Let's begin with the starting design, an antibody Fv modelled against a bacterial EthD family reductase. Every structure and outcome here was predicted by computation, and none came from an experiment.

The target sequence: MIKVSVLYPKGENITFDTDYYCNKHIPLAKARFGSTCKKVEVEAGIGEEAPYIAVGNLYFESVEAFQFAFAQHEAELMGDVVNYTNATPVVQMSKVLIS

The starting heavy and light chains: VH: EVHLLESGGNLVQPGGSLRLSCAASGFPIGLFLISWVRQAPGKGLEWVSGVDGFTGEKDYADAVKGRFTITRDNSKNTLYLQMNSLRAEDTAIYYCAKSKASGGSYYMDSWGQGTLVTVSS VL: DIQMTQSPSSLSASVGDRVTITCQASQDIDDNLAWYQQKPGKAPELRIYDASSLHTGVPSRFSGSGSGTDFTFTISSLQPEDIATYYCQQDDKLPPTFGPGTKVDIK

Here is the predicted structure of the unmutated complex.
């Protein structure tokens, strides 16, 4: 089990539409990834000094499963980012050690 | 919007070193193949080096193997090219370029403006 | 490495003319060929990928064809803004390699 964390950095003039992300973008991603994506969490940063305004966590069986699914839907998913934020996401893939 | 901005180009003597940077925005570099491509004055395009987004595998053109090192810092969304033992034939504009996330496709759908490296005594 | 050639090295044509550029690979690359436009003083821009697919936002007057080793890039009606050097590139194997370019001018 691996976790793909999509981190949206806080910054000057950075905005993030949480309602669109939760109600439009994440449902789009789940529909495209289907059963390949096992779980989704969405988090909002707490406080002005939080380094990330938001975090999306998506879970997959392996990096290869994520790579294959993302490559097929990359254009649509990346093209939708402008509809909810002007932040540049940072992505970290992690092996889940405790759950 | 995808944007790539190269920096660090300069005039340097043969045998010298430079480090180029490519600041990326609008996409996470950790998911995409990112490359350096150079163009000597009045000449064509030559691929120099690249790093695969998913595997992190690094590749180099034969002309630069052992002299150039590509690295990236995913937390800063930045790609680097360390150029050592520079030669006159390394004189070129160096472009940073983004390919698709798939590791099997090496065409470049977005390019930076380039940064000029001049190697001259 | 896969070597790429282009013909012609340069051409001049009138506005509205059909322009054709050819590209040859030293070995079979299937349809793994891209075409770039580079205007003077600017970075290259992708026009065609997978031999015949238009990149997003590229005008329909641009087209590409071919497979294997022989490829063609066509501008159906040349416009003043199409003055540039055009490069083909194989993306089948590392290192990706470029053709020497074709300079297109207006008469």
């Amino acid at each position: 089990m691996i976790k793909v964390s999509v981190l949206y950095p806080k910054g000057e003039n950075i905005t993030f539409d949480t309602d669109y992300y939760c109600n439009k973008h994440i449902p789009l991603a789940k529909a495209r990834f289907g059963s390949t994506c096992k779980k989704v969490e969405v988090e909002a940063g707490i406080g002005e000094e939080a380094p990330y305004i938001a975090v999306g966590n998506l879970y997959f069986e392996s990096v290869e499963a994520f790579q294959f699914a993302f490559a097929q839907h990359e254009a649509e998913l990346m093209g939708d980012v402008v509809n909810y934020t002007n932040a540049t996401p940072v992505v970290q893939m992690s092996k889940v050690l405790i759950s | 919007e995808v944007h790539l901005l190269e920096s660090g180009g300069n005039l340097v003597q043969p045998g010298g070193s430079l480090r180029l940077s490519c600041a990326a925005s609008g996409f996470p570099i950790g998911l995409f193949l990112i490359s350096w491509v150079r163009q000597a004055p009045g000449k064509g395009l030559e691929w120099v080096s690249g790093v695969d987004g998913f595997t992190g595998e690094k590749d180099y053109a034969d002309a630069v193997k052992g002299r150039f090192t590509i690295t990236r810092d995913n937390s800063k969304n930045t790609l680097y090219l360390q150029m050592n033992s520079l030669r006159a034939e390394d004189t070129a504009i160096y472009y940073c370029a983004k390919s698709k996330a798939s590791g099997g496709s090496y065409y470049m759908d977005s390019w930076g403006q380039g940064t000029l490296v001049t190697v001259s005594s | 490495d896969i070597q790429m050639t282009q013909s012609p090295s340069s051409l001049s044509a009138s506005v509205g003319d059909r322009v054709t550029i050819t590209c040859q690979a030293s070995q079979d690359i299937d349809d793994n060929l891209a075409w770039y436009q580079q205007k003077p003083g600017k970075a290259p821009e992708l026009r065609i990928y997978d031999a015949s697919s238009l990149h997003t936002g590229v005008p329909s007057r641009f087209s590409g064809s071919g497979s294997g080793t022989d490829f063609t890039f066509t501008i159906s009606s040349l416009q003043p803004e199409d003055i540039a050097t055009y490069y083909c590139q194989q993306d089948d194997k590392l290192p990706p390699t470029f053709g020497p370019g074709t300079k297109v001018d207006i008469k």

Residues are numbered sequentially along each chain, not by an antibody scheme. The main contacts all came from the heavy chain. In CDR-H1, heavy P28 lay against target M78, P89 and V91, heavy L31 against target F66, F70 and V91, and heavy F32 against target F70. The backbone of heavy G26 hydrogen-bonded to target T88. In CDR-H2, heavy F54 covered target F66, Q67 and M93. In CDR-H3, heavy A101 met target F70 and made a backbone hydrogen bond to target E74.

## Step 1: heavy D52N+F54I

We start in CDR-H2, where heavy D52N+F54I gave a predicted gain. The aspartate had no steady partner, and the neutral asparagine only grazed target Q67. Isoleucine covered target F66, Q67 and M93 as phenylalanine had, so this patch apparently did not require a ring. Heavy F32 also picked up target M78. Neither replacement could be credited alone, and both were carried forward.

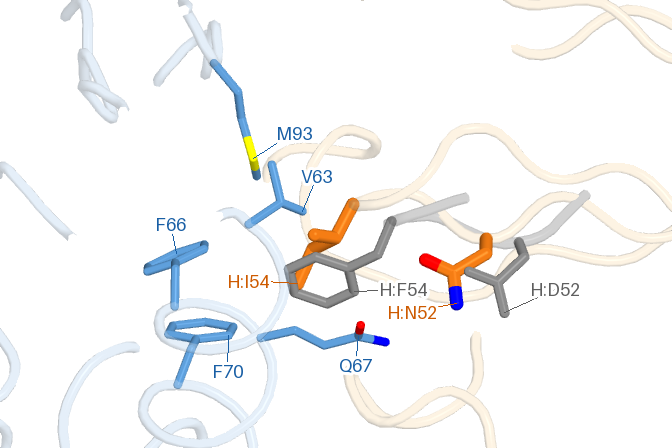
Heavy D52N+F54I, with old side chains in gray, new ones in orange, and target V63, F66, Q67, F70 and M93 in blue. Only one of the repeated predictions is pictured each time, with dashes for its possible hydrogen bonds; a bond that most other predictions lack is treated as absent in the text.

## Step 2: heavy F27M

Heavy F27M, in CDR-H1, was predicted to weaken binding and was dropped. Phenylalanine had brushed target M78 and T88, while methionine brushed only T88. Such faint contacts explain little, though the ring may have helped support the loop.

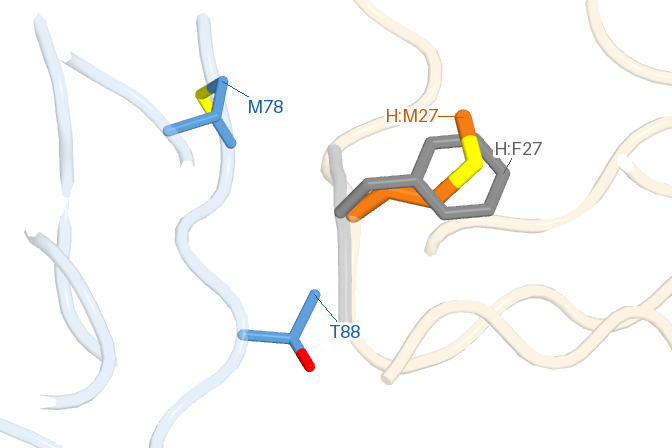
Heavy F27M beside target M78 and T88.

## Step 3: heavy F32Y

With heavy F32Y, also in CDR-H1, predicted binding was improved. Phenylalanine had rested against target F70, E74 and M78. Tyrosine kept the contact with E74 and added a hydrogen bond to it. A hydroxyl is a good donor to a carboxylate, and that pairing plausibly outweighed the nonpolar contacts given up. The replacement was kept.

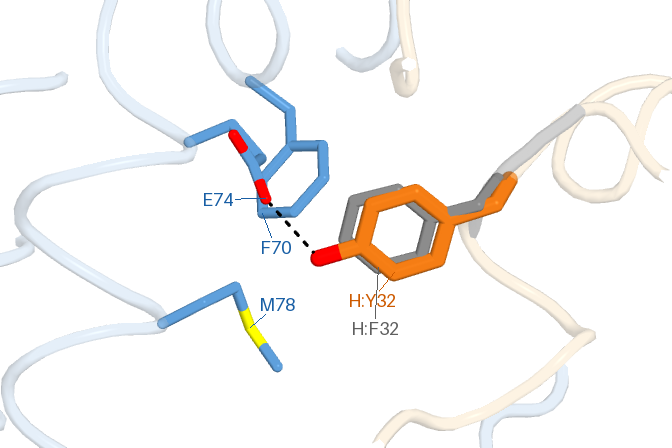
Heavy F32Y with target F70, E74 and M78.

## Step 4: heavy L31I+I54K

Heavy L31I+I54K brought a large predicted loss and was discarded. Heavy L31 had covered target F66, F70 and V91, and heavy I54 target F66, Q67 and M93. Afterward the antibody could not be placed reliably, so there are no new contacts to discuss. A charge on a mostly hydrophobic patch could be costly, as could shifting the leucine's branch point, but we cannot separate the two.

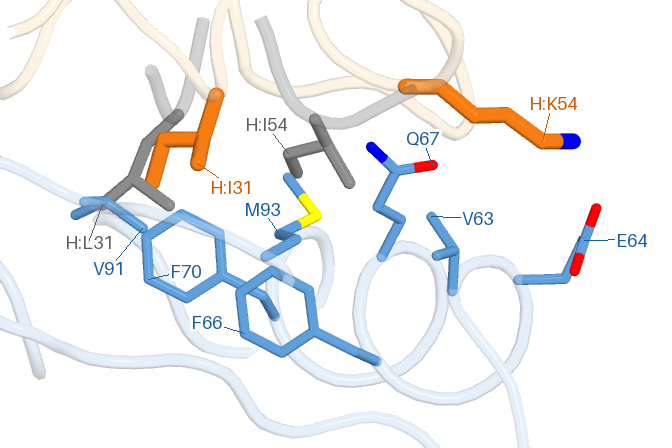
Heavy L31I+I54K among target residues including F66, Q67, F70, V91 and M93.

## Step 5: heavy T55S

In CDR-H2, heavy T55S was computed to be unfavorable, so threonine stayed. It had lightly touched target V63 and Q67, whereas serine reached only Q67. The missing methyl group may have mattered, and a new contact between heavy A101 and target E74 evidently did not compensate.

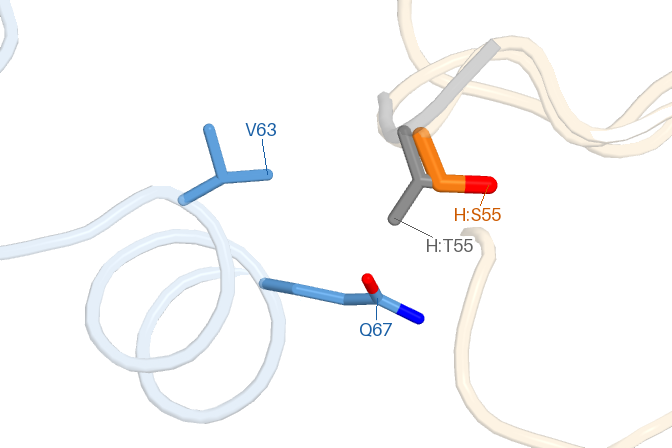
Heavy T55S near target V63 and Q67.

## Step 6: heavy I54S+K100R

By the score, heavy I54S+K100R was far inferior to the best design so far, and neither replacement was kept. Serine held on to target Q67 but lost F66 and M93. In CDR-H3, arginine merely skimmed target E74, as lysine had, while the backbone of heavy A101 gained a hydrogen bond to that glutamate. Lost hydrophobic contact is the likelier cause, although the serine was not tested alone.

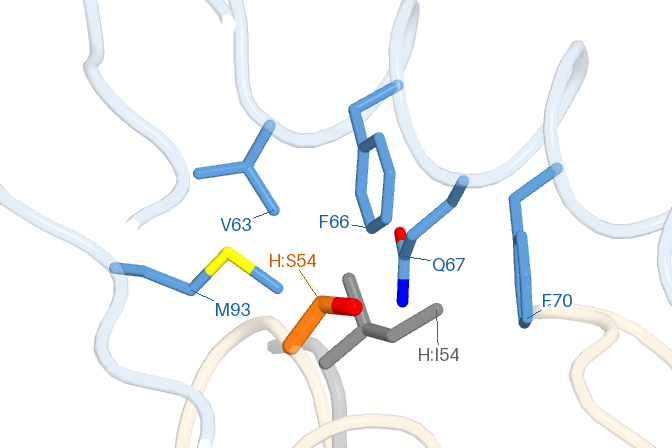
Heavy I54S with target V63, F66, Q67, F70 and M93.

## Step 7: heavy S102W

Heavy S102W, in CDR-H3, was predicted to strengthen binding. Serine had only just reached target Q67 and A71, but tryptophan lay across target F70, A71 and E74. Heavy K100 also settled against target E74 and formed a salt bridge with it. The broad indole probably helped both by covering the helix and by positioning the loop. This became the best design so far.

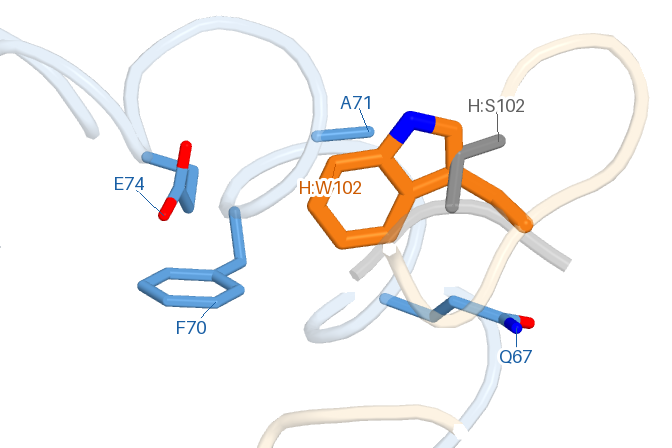
Heavy S102W alongside target Q67, F70, A71 and E74.

## Step 8: heavy K100E

Predicted binding was sharply reduced by heavy K100E, which was rejected. Lysine had leaned on target E74 and paired with its charge, while glutamate found no lasting contact. The backbone hydrogen bond from heavy A101 to target Q67 went too. Losing the salt bridge is the natural explanation, perhaps compounded by repulsion between the carboxylates.

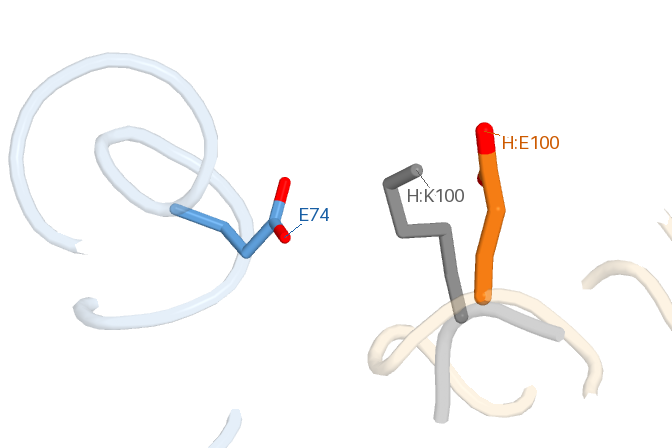
Heavy K100E and target E74.

## Step 9: heavy W102E

Heavy W102E produced a predicted loss, and tryptophan was retained. Where the indole had spanned target F70, A71 and E74, glutamate met only A71. Heavy K100 also lost its close contact and salt bridge with target E74. An acid presumably offered little to the F70 ring and sat poorly near another negative charge.

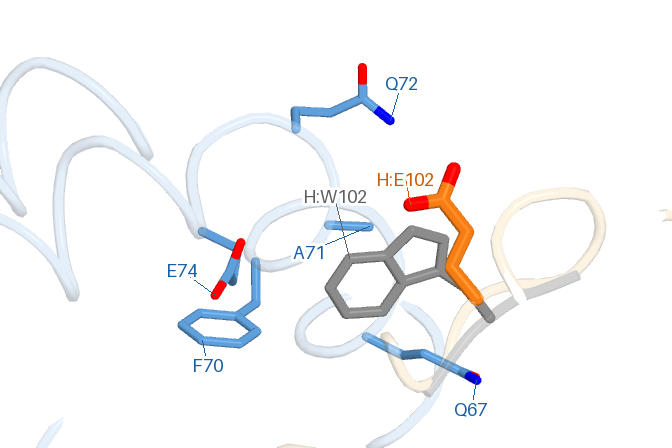
Heavy W102E with target Q67, F70, A71, Q72 and E74.

## Step 10: heavy G30M

Back in CDR-H1, heavy G30M was computed to be strongly unfavorable and was set aside. Methionine, like glycine, only grazed target V91 and M93. Elsewhere, however, heavy L31 drew away from target M78, heavy I54 from target F66, and heavy K100 from its snug fit against target E74. That pattern suggests the added side chain altered the loop or shifted how the antibody sat.

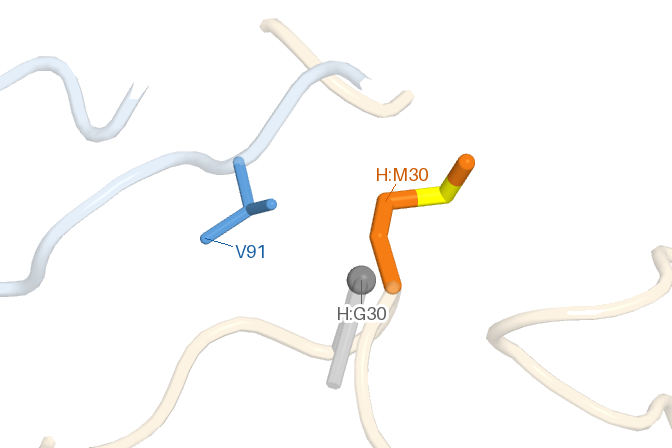
Heavy G30M next to target V91.

## Step 11: heavy K100T

Heavy K100T was predicted to weaken binding greatly, so lysine remained. Threonine made no consistent contact, and the salt bridge to target E74 vanished. Heavy W102 left target F70, and hydrogen bonds were lost between heavy A101 and target Q67, and between heavy framework residue N74 and the backbone of target V91. Heavy A101 did gain contact with target F70 and E74. Since a neutral residue also fared badly here, lysine's charge and reach seem to have mattered in themselves.

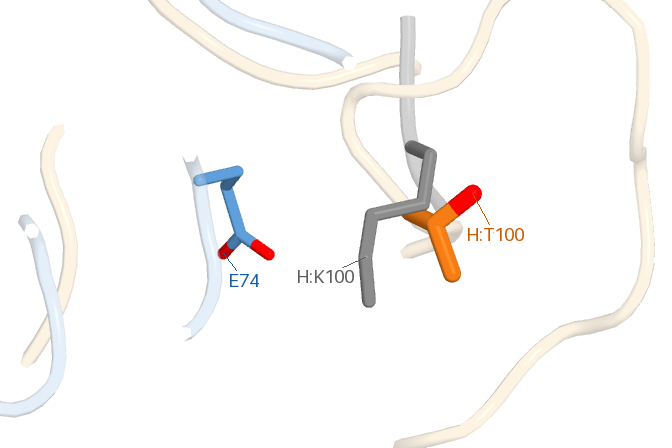
Heavy K100T with target E74.

## Step 12: heavy A101L

Heavy A101L was inferior by the score and was not adopted. The alanine backbone had hydrogen-bonded to target Q67, whereas leucine made only glancing contact with target A71. Heavy N52 gained a hydrogen bond to target Q67, but heavy W102 came off target F70. The extra bulk may have displaced CDR-H3.

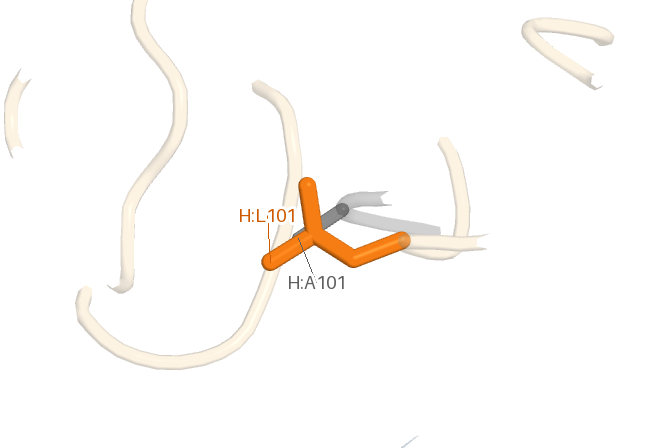
Heavy A101L, with no target residue near enough to draw.

## Step 13: heavy W102P

With heavy W102P, predicted binding was reduced, leaving the best design so far unchanged. Proline met target F70, A71 and E74 just as tryptophan had, so its partners alone do not explain the result. Elsewhere, heavy L31 lost target M78, heavy K100 its close fit against target E74, and heavy N74 its hydrogen bond to target V91. A smaller ring and a constrained backbone may have changed the overall fit.

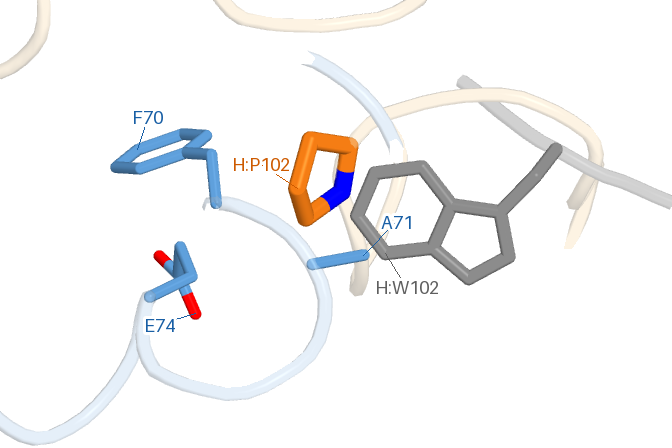
Heavy W102P with target F70, A71 and E74, the old binder overlaid on the new pose.

## Step 14: heavy F27L

A predicted loss followed heavy F27L, which was dropped. Both side chains made only faint contact with target T88, yet heavy K100 lost its close contact and salt bridge with target E74. The local contacts offer no explanation. As with methionine, an aliphatic chain may have supported CDR-H1 less well than the ring.

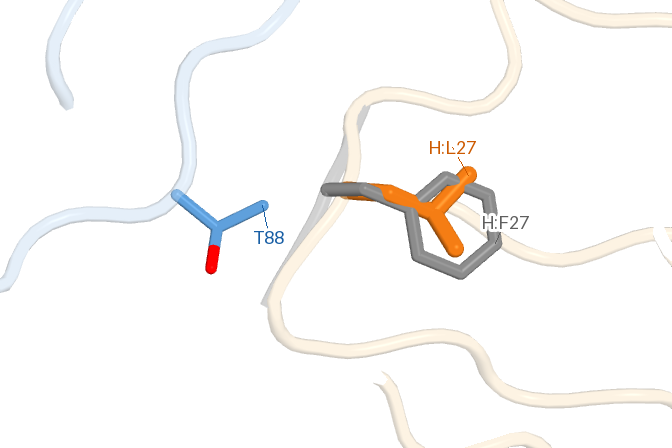
Heavy F27L beside target T88.

## Step 15: heavy T55S

Heavy T55S, now tried with heavy W102 present, was computed to be strongly unfavorable and was not kept. Threonine had brushed target V63 and Q67, while serine had no steady contact. Heavy N74 also lost its hydrogen bond to the backbone of target V91. The penalty seems large for such light contacts, so threonine may also have steadied CDR-H2.

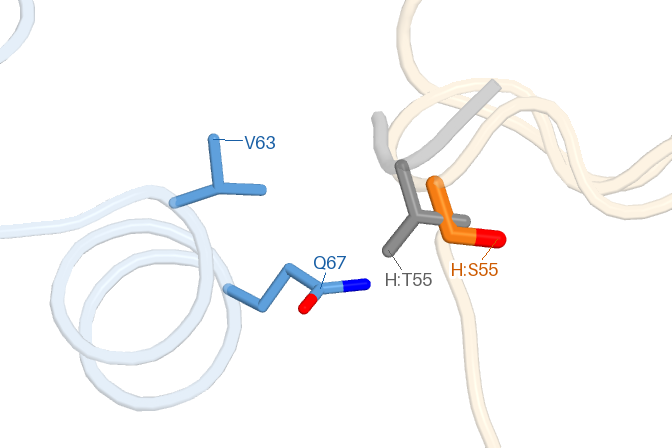
Heavy T55S with target V63 and Q67.

## The resulting design

The best design overall carried heavy F32Y+D52N+F54I+S102W. It showed a large predicted gain over the start, and its interface was modelled with confidence.

Its sequence: VH: EVHLLESGGNLVQPGGSLRLSCAASGFPIGLYLISWVRQAPGKGLEWVSGVNGITGEKDYADAVKGRFTITRDNSKNTLYLQMNSLRAEDTAIYYCAKSKAWGGSYYMDSWGQGTLVTVSS VL: DIQMTQSPSSLSASVGDRVTITCQASQDIDDNLAWYQQKPGKAPELRIYDASSLHTGVPSRFSGSGSGTDFTFTISSLQPEDIATYYCQQDDKLPPTFGPGTKVDIK

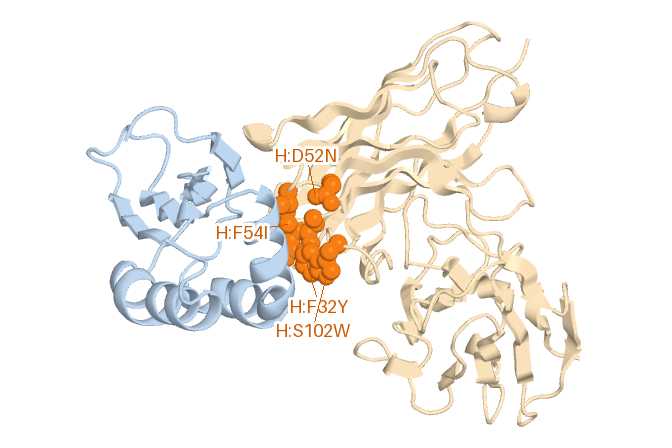
The whole final complex, with the target pale blue, the binder pale orange, and side chains that differ from the start as orange spheres.

So what did this target want? The predictions favored hydrophobic side chains over target F66, F70, M78, V91 and M93, supplied by heavy P28, L31 and I54. Around target E74, they favored a hydrogen-bonding tyrosine at heavy 32 and a positively charged lysine at heavy 100, with a broad aromatic at heavy 102 across target F70, A71 and E74. Hydrogen bonds from heavy G26, N74 and A101 to target T88, V91 and Q67, respectively, completed the interface.

They also favored keeping heavy F27, G30, T55 and A101, which may have shaped the loops despite offering little side-chain contact. They disfavored acids at heavy 100 and 102, threonine at 100, proline at 102, and added bulk at 30 or 101. Polar or charged residues at heavy 54 also looked worth avoiding, though that evidence came only from paired replacements.